# A minibinder against adenosylcobinamide kinase

The target was adenosylcobinamide kinase from Lachnospiraceae.

Target sequence: MILIIGGAYQGKQSYASKTYNLTDPDWKDGQTCTIEDLKTAKAVHHFHSFIRRELEEGGSVRDLAEMIWKENPDLIIVTDEVGYGIVPMDAKDREWREACGRVCTKLAAHAAQVVRVCCGIGTQLK

Starting binder: SSDEEAEEYLIELFEEYELDTEELRELFKEMREKGHSVAFLLIFVYFGADPAMLADLIKEIIS

Computed backbone of the complex, before any changes:
Amino acid sequence: MILIIGGAYQGKQSYASKTYNLTDPDWKDGQTCTIEDLKTAKAVHHFHSFIRRELEEGGSVRDLAEMIWKENPDLIIVTDEVGYGIVPMDAKDREWREACGRVCTKLAAHAAQVVRVCCGIGTQLK
Amino acid sequence: SSDEEAEEYLIELFEEYELDTEELRELFKEMREKGHSVAFLLIFVYFGADPAMLADLIKEIIS
């Protein structure tokens, strides 16, 4: 498992594609993909949007990190750092930020690599 | 080291929020004994999550 984080528009997906030799068909989009897609995909981006959709549908993401680690341990996950430097405007945004933080920190504990991308440059946290 | 820098930052953050820093130091020690890096815990801060929840999350990770 590889986790790639950073601010929006930092070139995270391009960085991952170059580093891990991925092409467009390898990617699932967290804005539209299903939980079954996460079990079989090579890579997913917009993972923070997948978490938001699950929460908006009344679902739980408590076990999401463990499910991914067990069902697809080789998944490459790209996510925005939701809420960095931004004060949340309402309770839903706070819940989403908390969920992203908890899920992504649990993923990072199991990940073989954790990379933070800033302006296309990766810094290895793990 | 990056782990030492991360630990110092997180301890200072807990002090700012008047959270239990003694518990956090013990959790960092347990993490290191189990072979975990501490530096990845900075993700929690990068996502703007509530620092009060970090200790419970670490307990879940190392349990």

All structures and outcomes here were predicted by computation, and none was measured in an experiment.

## 1. Positions 43, 46 and 48

The first round changed binder residues I to Q at position 43, Y to V at 46 and G to D at 48. In helix 3, I43 had touched target I5 and C104, and Y46 target E81 and R116; loop residue G48 had grazed target V82 and R97. The modelled interaction became far weaker, and the start remained the working design. The variant could not be placed reliably. Lost nonpolar packing may have contributed, but no single mutation could be blamed.

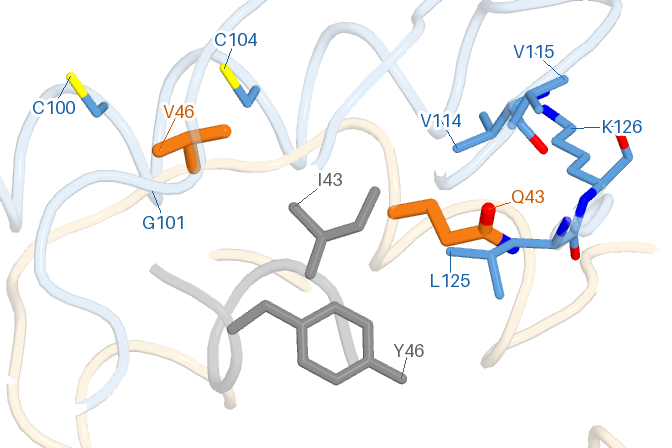
Y to V at 46 and I to Q at 43, overlaid on the earlier pose near target C104, V114 and L125, with old side chains gray, new ones orange and target residues blue. These views use one predicted model apiece and draw its polar contacts as dashes; some don't hold up in repeat predictions, and the text doesn't count them.

## 2. Position 40

F to I at position 40 replaced a helix 3 ring lying against target T105, A108 and A109. This greatly strengthened the modelled interaction and was carried forward. I40 still met both alanines, while binder F44 and F47 gained backbone hydrogen bonds to target T105 and G83, respectively. Binder I43 lost target I5, and I61 loosened from target A109. The smaller, branched side chain probably let the helix seat better.

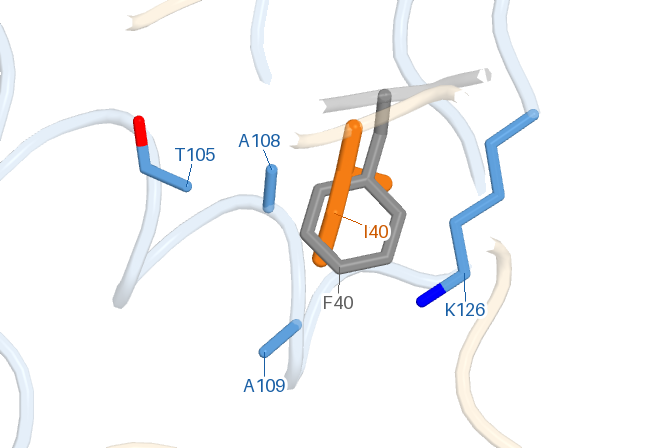
F to I at 40, beside target T105, A108 and A109.

## 3. Position 46

Next came Y to E at position 46, where the ring had rested on target E81 and R116. The predicted interaction weakened sharply, so Y46 stayed. No dependable pose emerged, although repulsion between the new carboxylate and target E81 was a plausible cause.

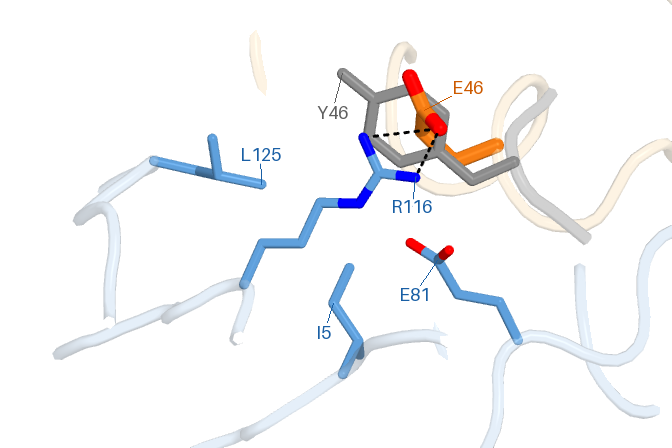
Y to E at 46, with target E81, R116 and L125.

## 4. Position 60

In helix 4, E to W at position 60 replaced the salt-bridge partner of target K106. A much weaker modelled interaction left the working design unchanged. Tryptophan reached target R62, R102 and K106, with a backbone hydrogen bond to the last, and binder F47 picked up target V82. These additions apparently could not repay the loss of the charge pair and of the bond from binder F44 to target T105.

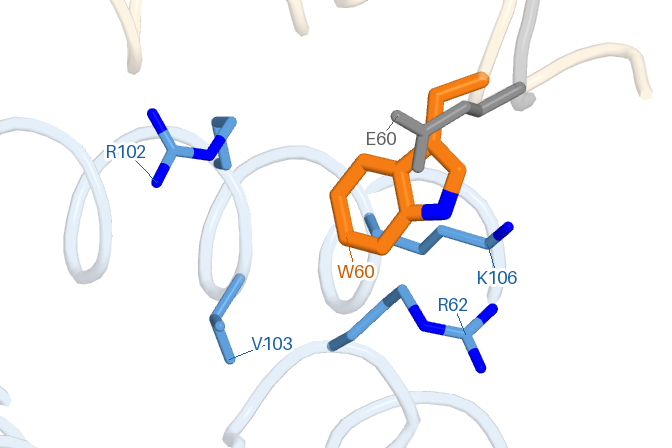
E to W at 60, near target R62, R102 and K106.

## 5. Position 47

F to Y at position 47 added a hydroxyl to a helix 3 ring nestled among target I5, D80, E81, C100, G101 and C104. Its backbone had bonded to that of target G83. The modelled interaction was far weaker, and F47 was retained. Tyrosine hydrogen-bonded to the backbone of target D80 and touched V82, but lost I5 and the G83 bond. Accommodating the longer side chain may have displaced the binder backbone.

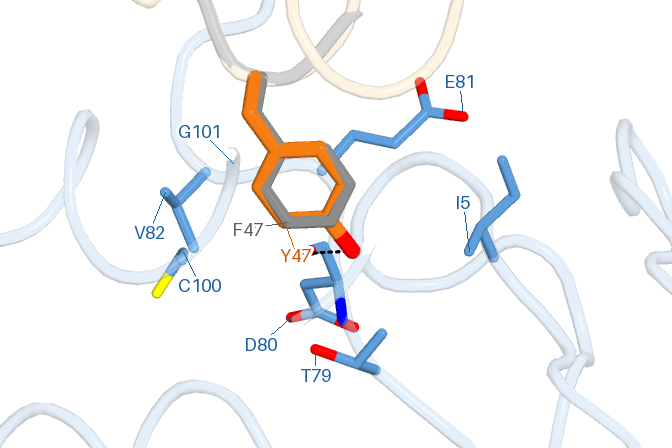
F to Y at 47, among target I5, D80, V82 and C100.

## 6. Position 40

With I to M at position 40, a flexible chain replaced the branched one covering target A108 and A109. Predicted binding fell steeply, and the mutation was dropped. Methionine touched the same alanines, but binder F44 lost its bond to target T105. Shape therefore seemed to matter beyond hydrophobicity.

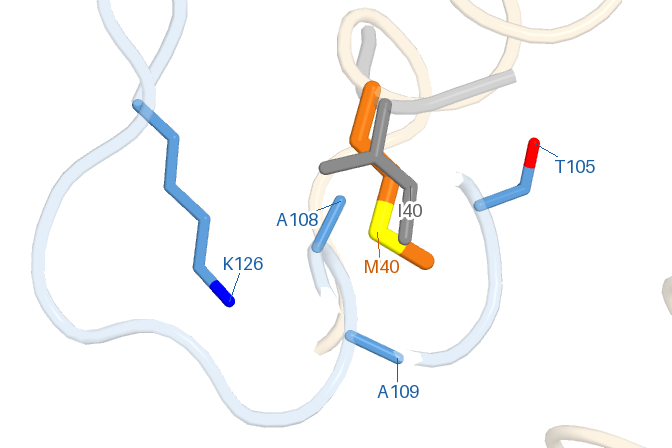
I to M at 40, with target T105, A108 and A109.

## 7. Position 60

E to R at position 60 reversed the charge paired with target K106. The modelled interaction got much weaker, so glutamate remained. The pose was uncertain, but arginine would be expected to repel this lysine. As with tryptophan, the result suggested that the acid mattered.

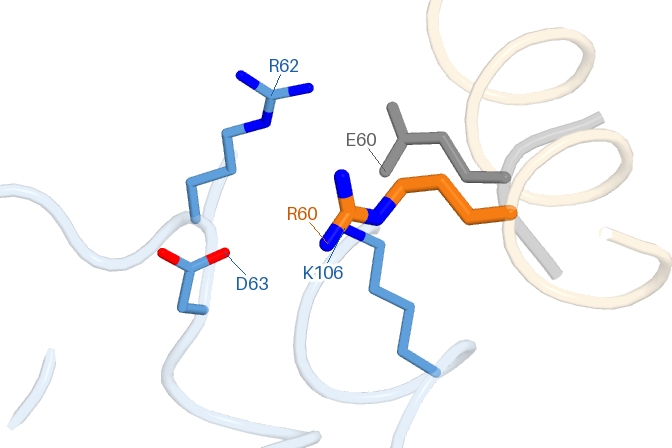
E to R at 60, overlaid on the earlier pose near target R62, D63 and K106.

## 8. Positions 40, 43 and 53

This round combined I to N at position 40, I to Q at 43 and M to N at 53. The isoleucines had covered target A108, A109 and C104, while M53 in helix 4 had brushed target E98. The set weakened the modelled interaction greatly and was discarded. No trustworthy arrangement was found. Amides are costly to bury against nonpolar surface, a possible explanation, though their individual effects were not separated.

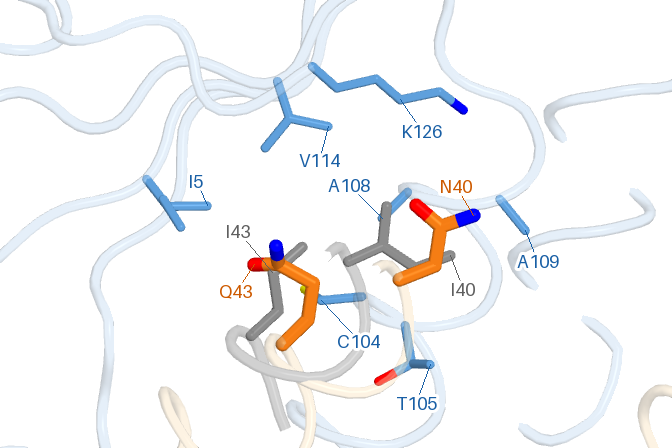
I to Q at 43 and I to N at 40, near target C104, A108 and A109.

## 9. Position 40

I to H at position 40 put a polar ring where isoleucine had met target A108 and A109. The computed interaction was much weaker, and I40 stayed. Histidine kept both contacts, and binder I43 gained target I5 and V114. Yet the bond from binder F44 to target T105 was absent, as with phenylalanine and methionine, suggesting that isoleucine positioned the helix best.

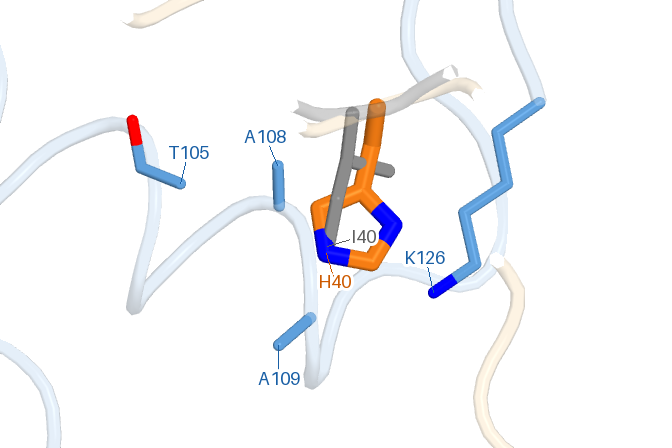
I to H at 40, beside target T105, A108 and A109.

## 10. Position 46

Y to H at position 46 shrank the ring lying against target E81 and R116. A large drop in predicted binding followed, and tyrosine was kept. Histidine only skimmed target E81, G83 and Y84, apparently surrendering packing without gaining a hydrogen bond in return.

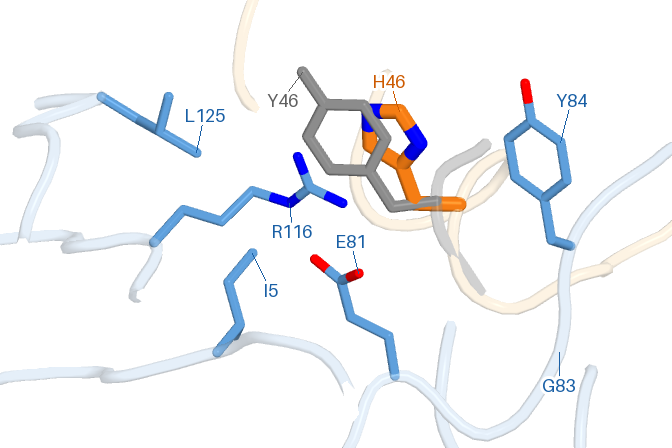
Y to H at 46, with target E81, G83, Y84 and R116.

## 11. Position 44

F to Y at position 44 extended a helix 3 ring that lay across target E98, G101 and R102. The modelled interaction grew stronger, and Y44 joined the working design. Tyrosine preserved that packing and the backbone bond to target T105 while adding a hydrogen bond to E98. Unlike the hydroxyl at 47, this one seemed to find a partner without disturbing the fit.

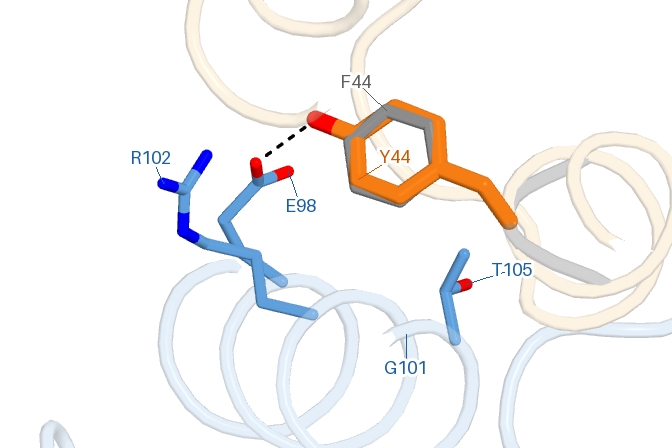
F to Y at 44, among target E98, G101, R102 and T105.

## 12. Position 2

S to P at position 2 altered a helix 1 residue with no persistent target contact. The modelled interaction was essentially unchanged, and serine was retained. Proline made no lasting contact either, which probably explained the indifference.

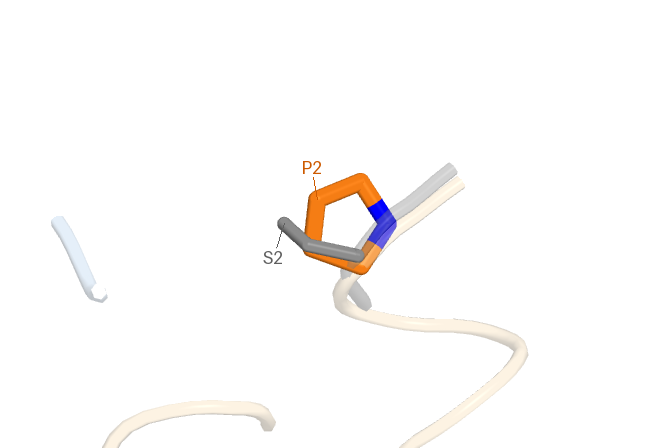
S to P at 2, with no target residue close enough to draw.

## 13. Positions 46, 47 and 57

Y to D at position 46 accompanied F to N at 47 and L to D at 57. Y46 had touched target E81, R116 and L125, and F47 had filled the site around target I5, C100 and C104. L57 in helix 4 had leaned on target R102, T105 and K106. Predicted binding became far weaker, and none of the mutations was kept. Without a reliable pose the cause stayed open; an acid beside target E81 and lost leucine packing were both candidates.

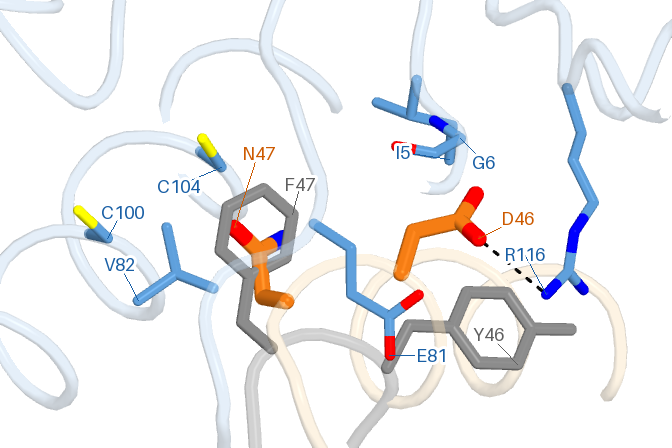
F to N at 47 and Y to D at 46, near target E81, C100 and R116.

## 14. Position 50

D to G at position 50 removed the side chain of a loop residue that made a backbone hydrogen bond to target E98. The modelled interaction weakened, so D50 remained. Glycine held no stable contact, perhaps because its flexibility loosened the loop.

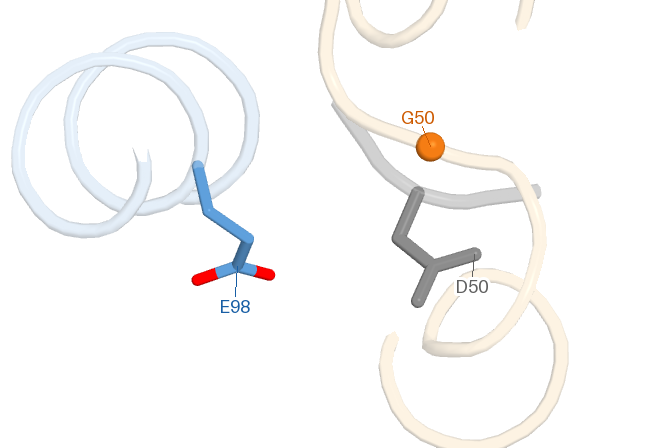
D to G at 50, beside target E98.

## 15. Positions 43, 46 and 47

Helix 3 received I to V at position 43, Y to S at 46 and F to N at 47. I43 had touched target C104, and Y46 target E81, R116 and L125. F47 had occupied the site around target I5 and C100, with a backbone bond to G83. Together the mutations strengthened the modelled interaction, and all entered the working design.

V43 kept target C104. S46 hydrogen-bonded to target E81 and took over the backbone bond with G83. N47 bonded to the backbone of target V82 and touched C100 and G101. Binder E60 lost its packing against target K106 but kept the salt bridge. Hydrogen bonds apparently compensated for the aromatic packing, although no mutation could be credited alone. N47 had also appeared in round 13, so its value may have depended on its neighbors.

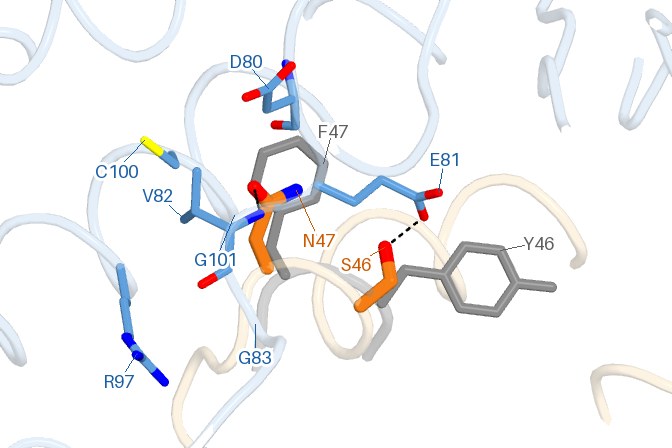
F to N at 47 and Y to S at 46, with target E81, V82 and G83.

## 16. Positions 48, 49 and 61

G to N at position 48 and A to D at 49 changed the loop, alongside I to S at 61 in helix 4. A49 had rested against target E98. G48 had only grazed target G83 and R97, and I61 target T105, K106 and A109. The modelled interaction was far weaker, leaving the working design as it stood. No convincing pose resulted. Repulsion between binder D49 and target E98 was plausible but was not tested alone.

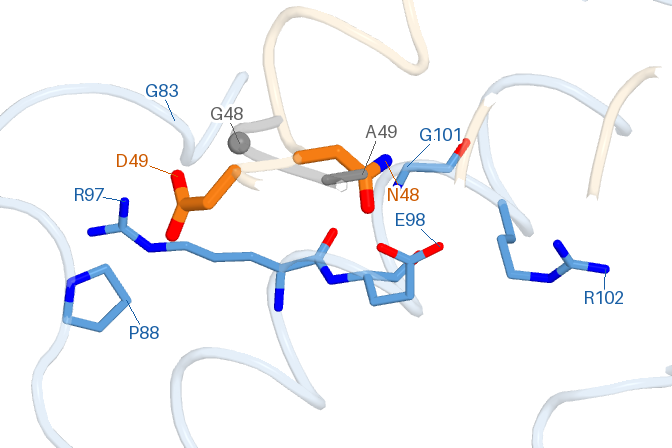
A to D at 49 and G to N at 48, overlaid on the earlier pose near target G83, R97 and E98.

## What the predictions favored

The best design came from round 15, with a far stronger modelled interaction than the start and a confidently predicted interface. Its new residues were I40, V43, Y44, S46 and N47.

Final binder: SSDEEAEEYLIELFEEYELDTEELRELFKEMREKGHSVAILLVYVSNGADPAMLADLIKEIIS

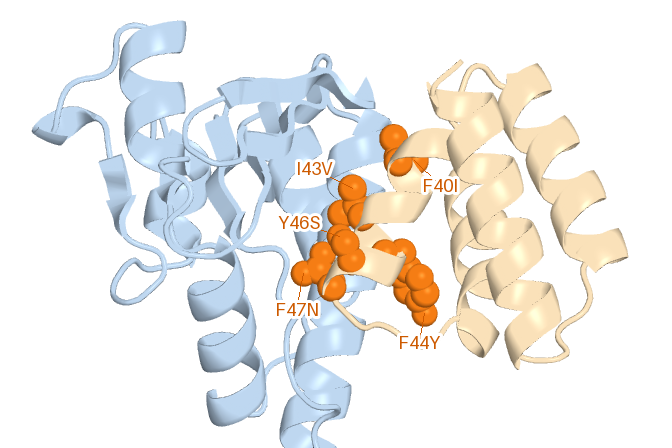
The final complex, with the target pale blue, the binder pale orange and side chains differing from the start as orange spheres.

Binder helix 3 carried most of the interface. The predictions favored compact, branched hydrophobic residues at 40 and 43, against target A108, A109 and C104, and tyrosine at 44 to reach target E98. At 46 and 47, serine and asparagine, introduced together with V43, supplied hydrogen bonds to the target loop from E81 to G83. Beyond that helix, the favored design kept a small A49 and the backbone bond of D50 at target E98, a nonpolar L57 against target T105, and an acidic E60 paired with target R102 and K106.

The predictions disfavored rings or methionine at 40, histidine at 46, tyrosine at 47, glycine at 50, and tryptophan or arginine at 60. They also argued against an acid facing target E81 from position 46 and, less certainly, one facing target E98 from 49.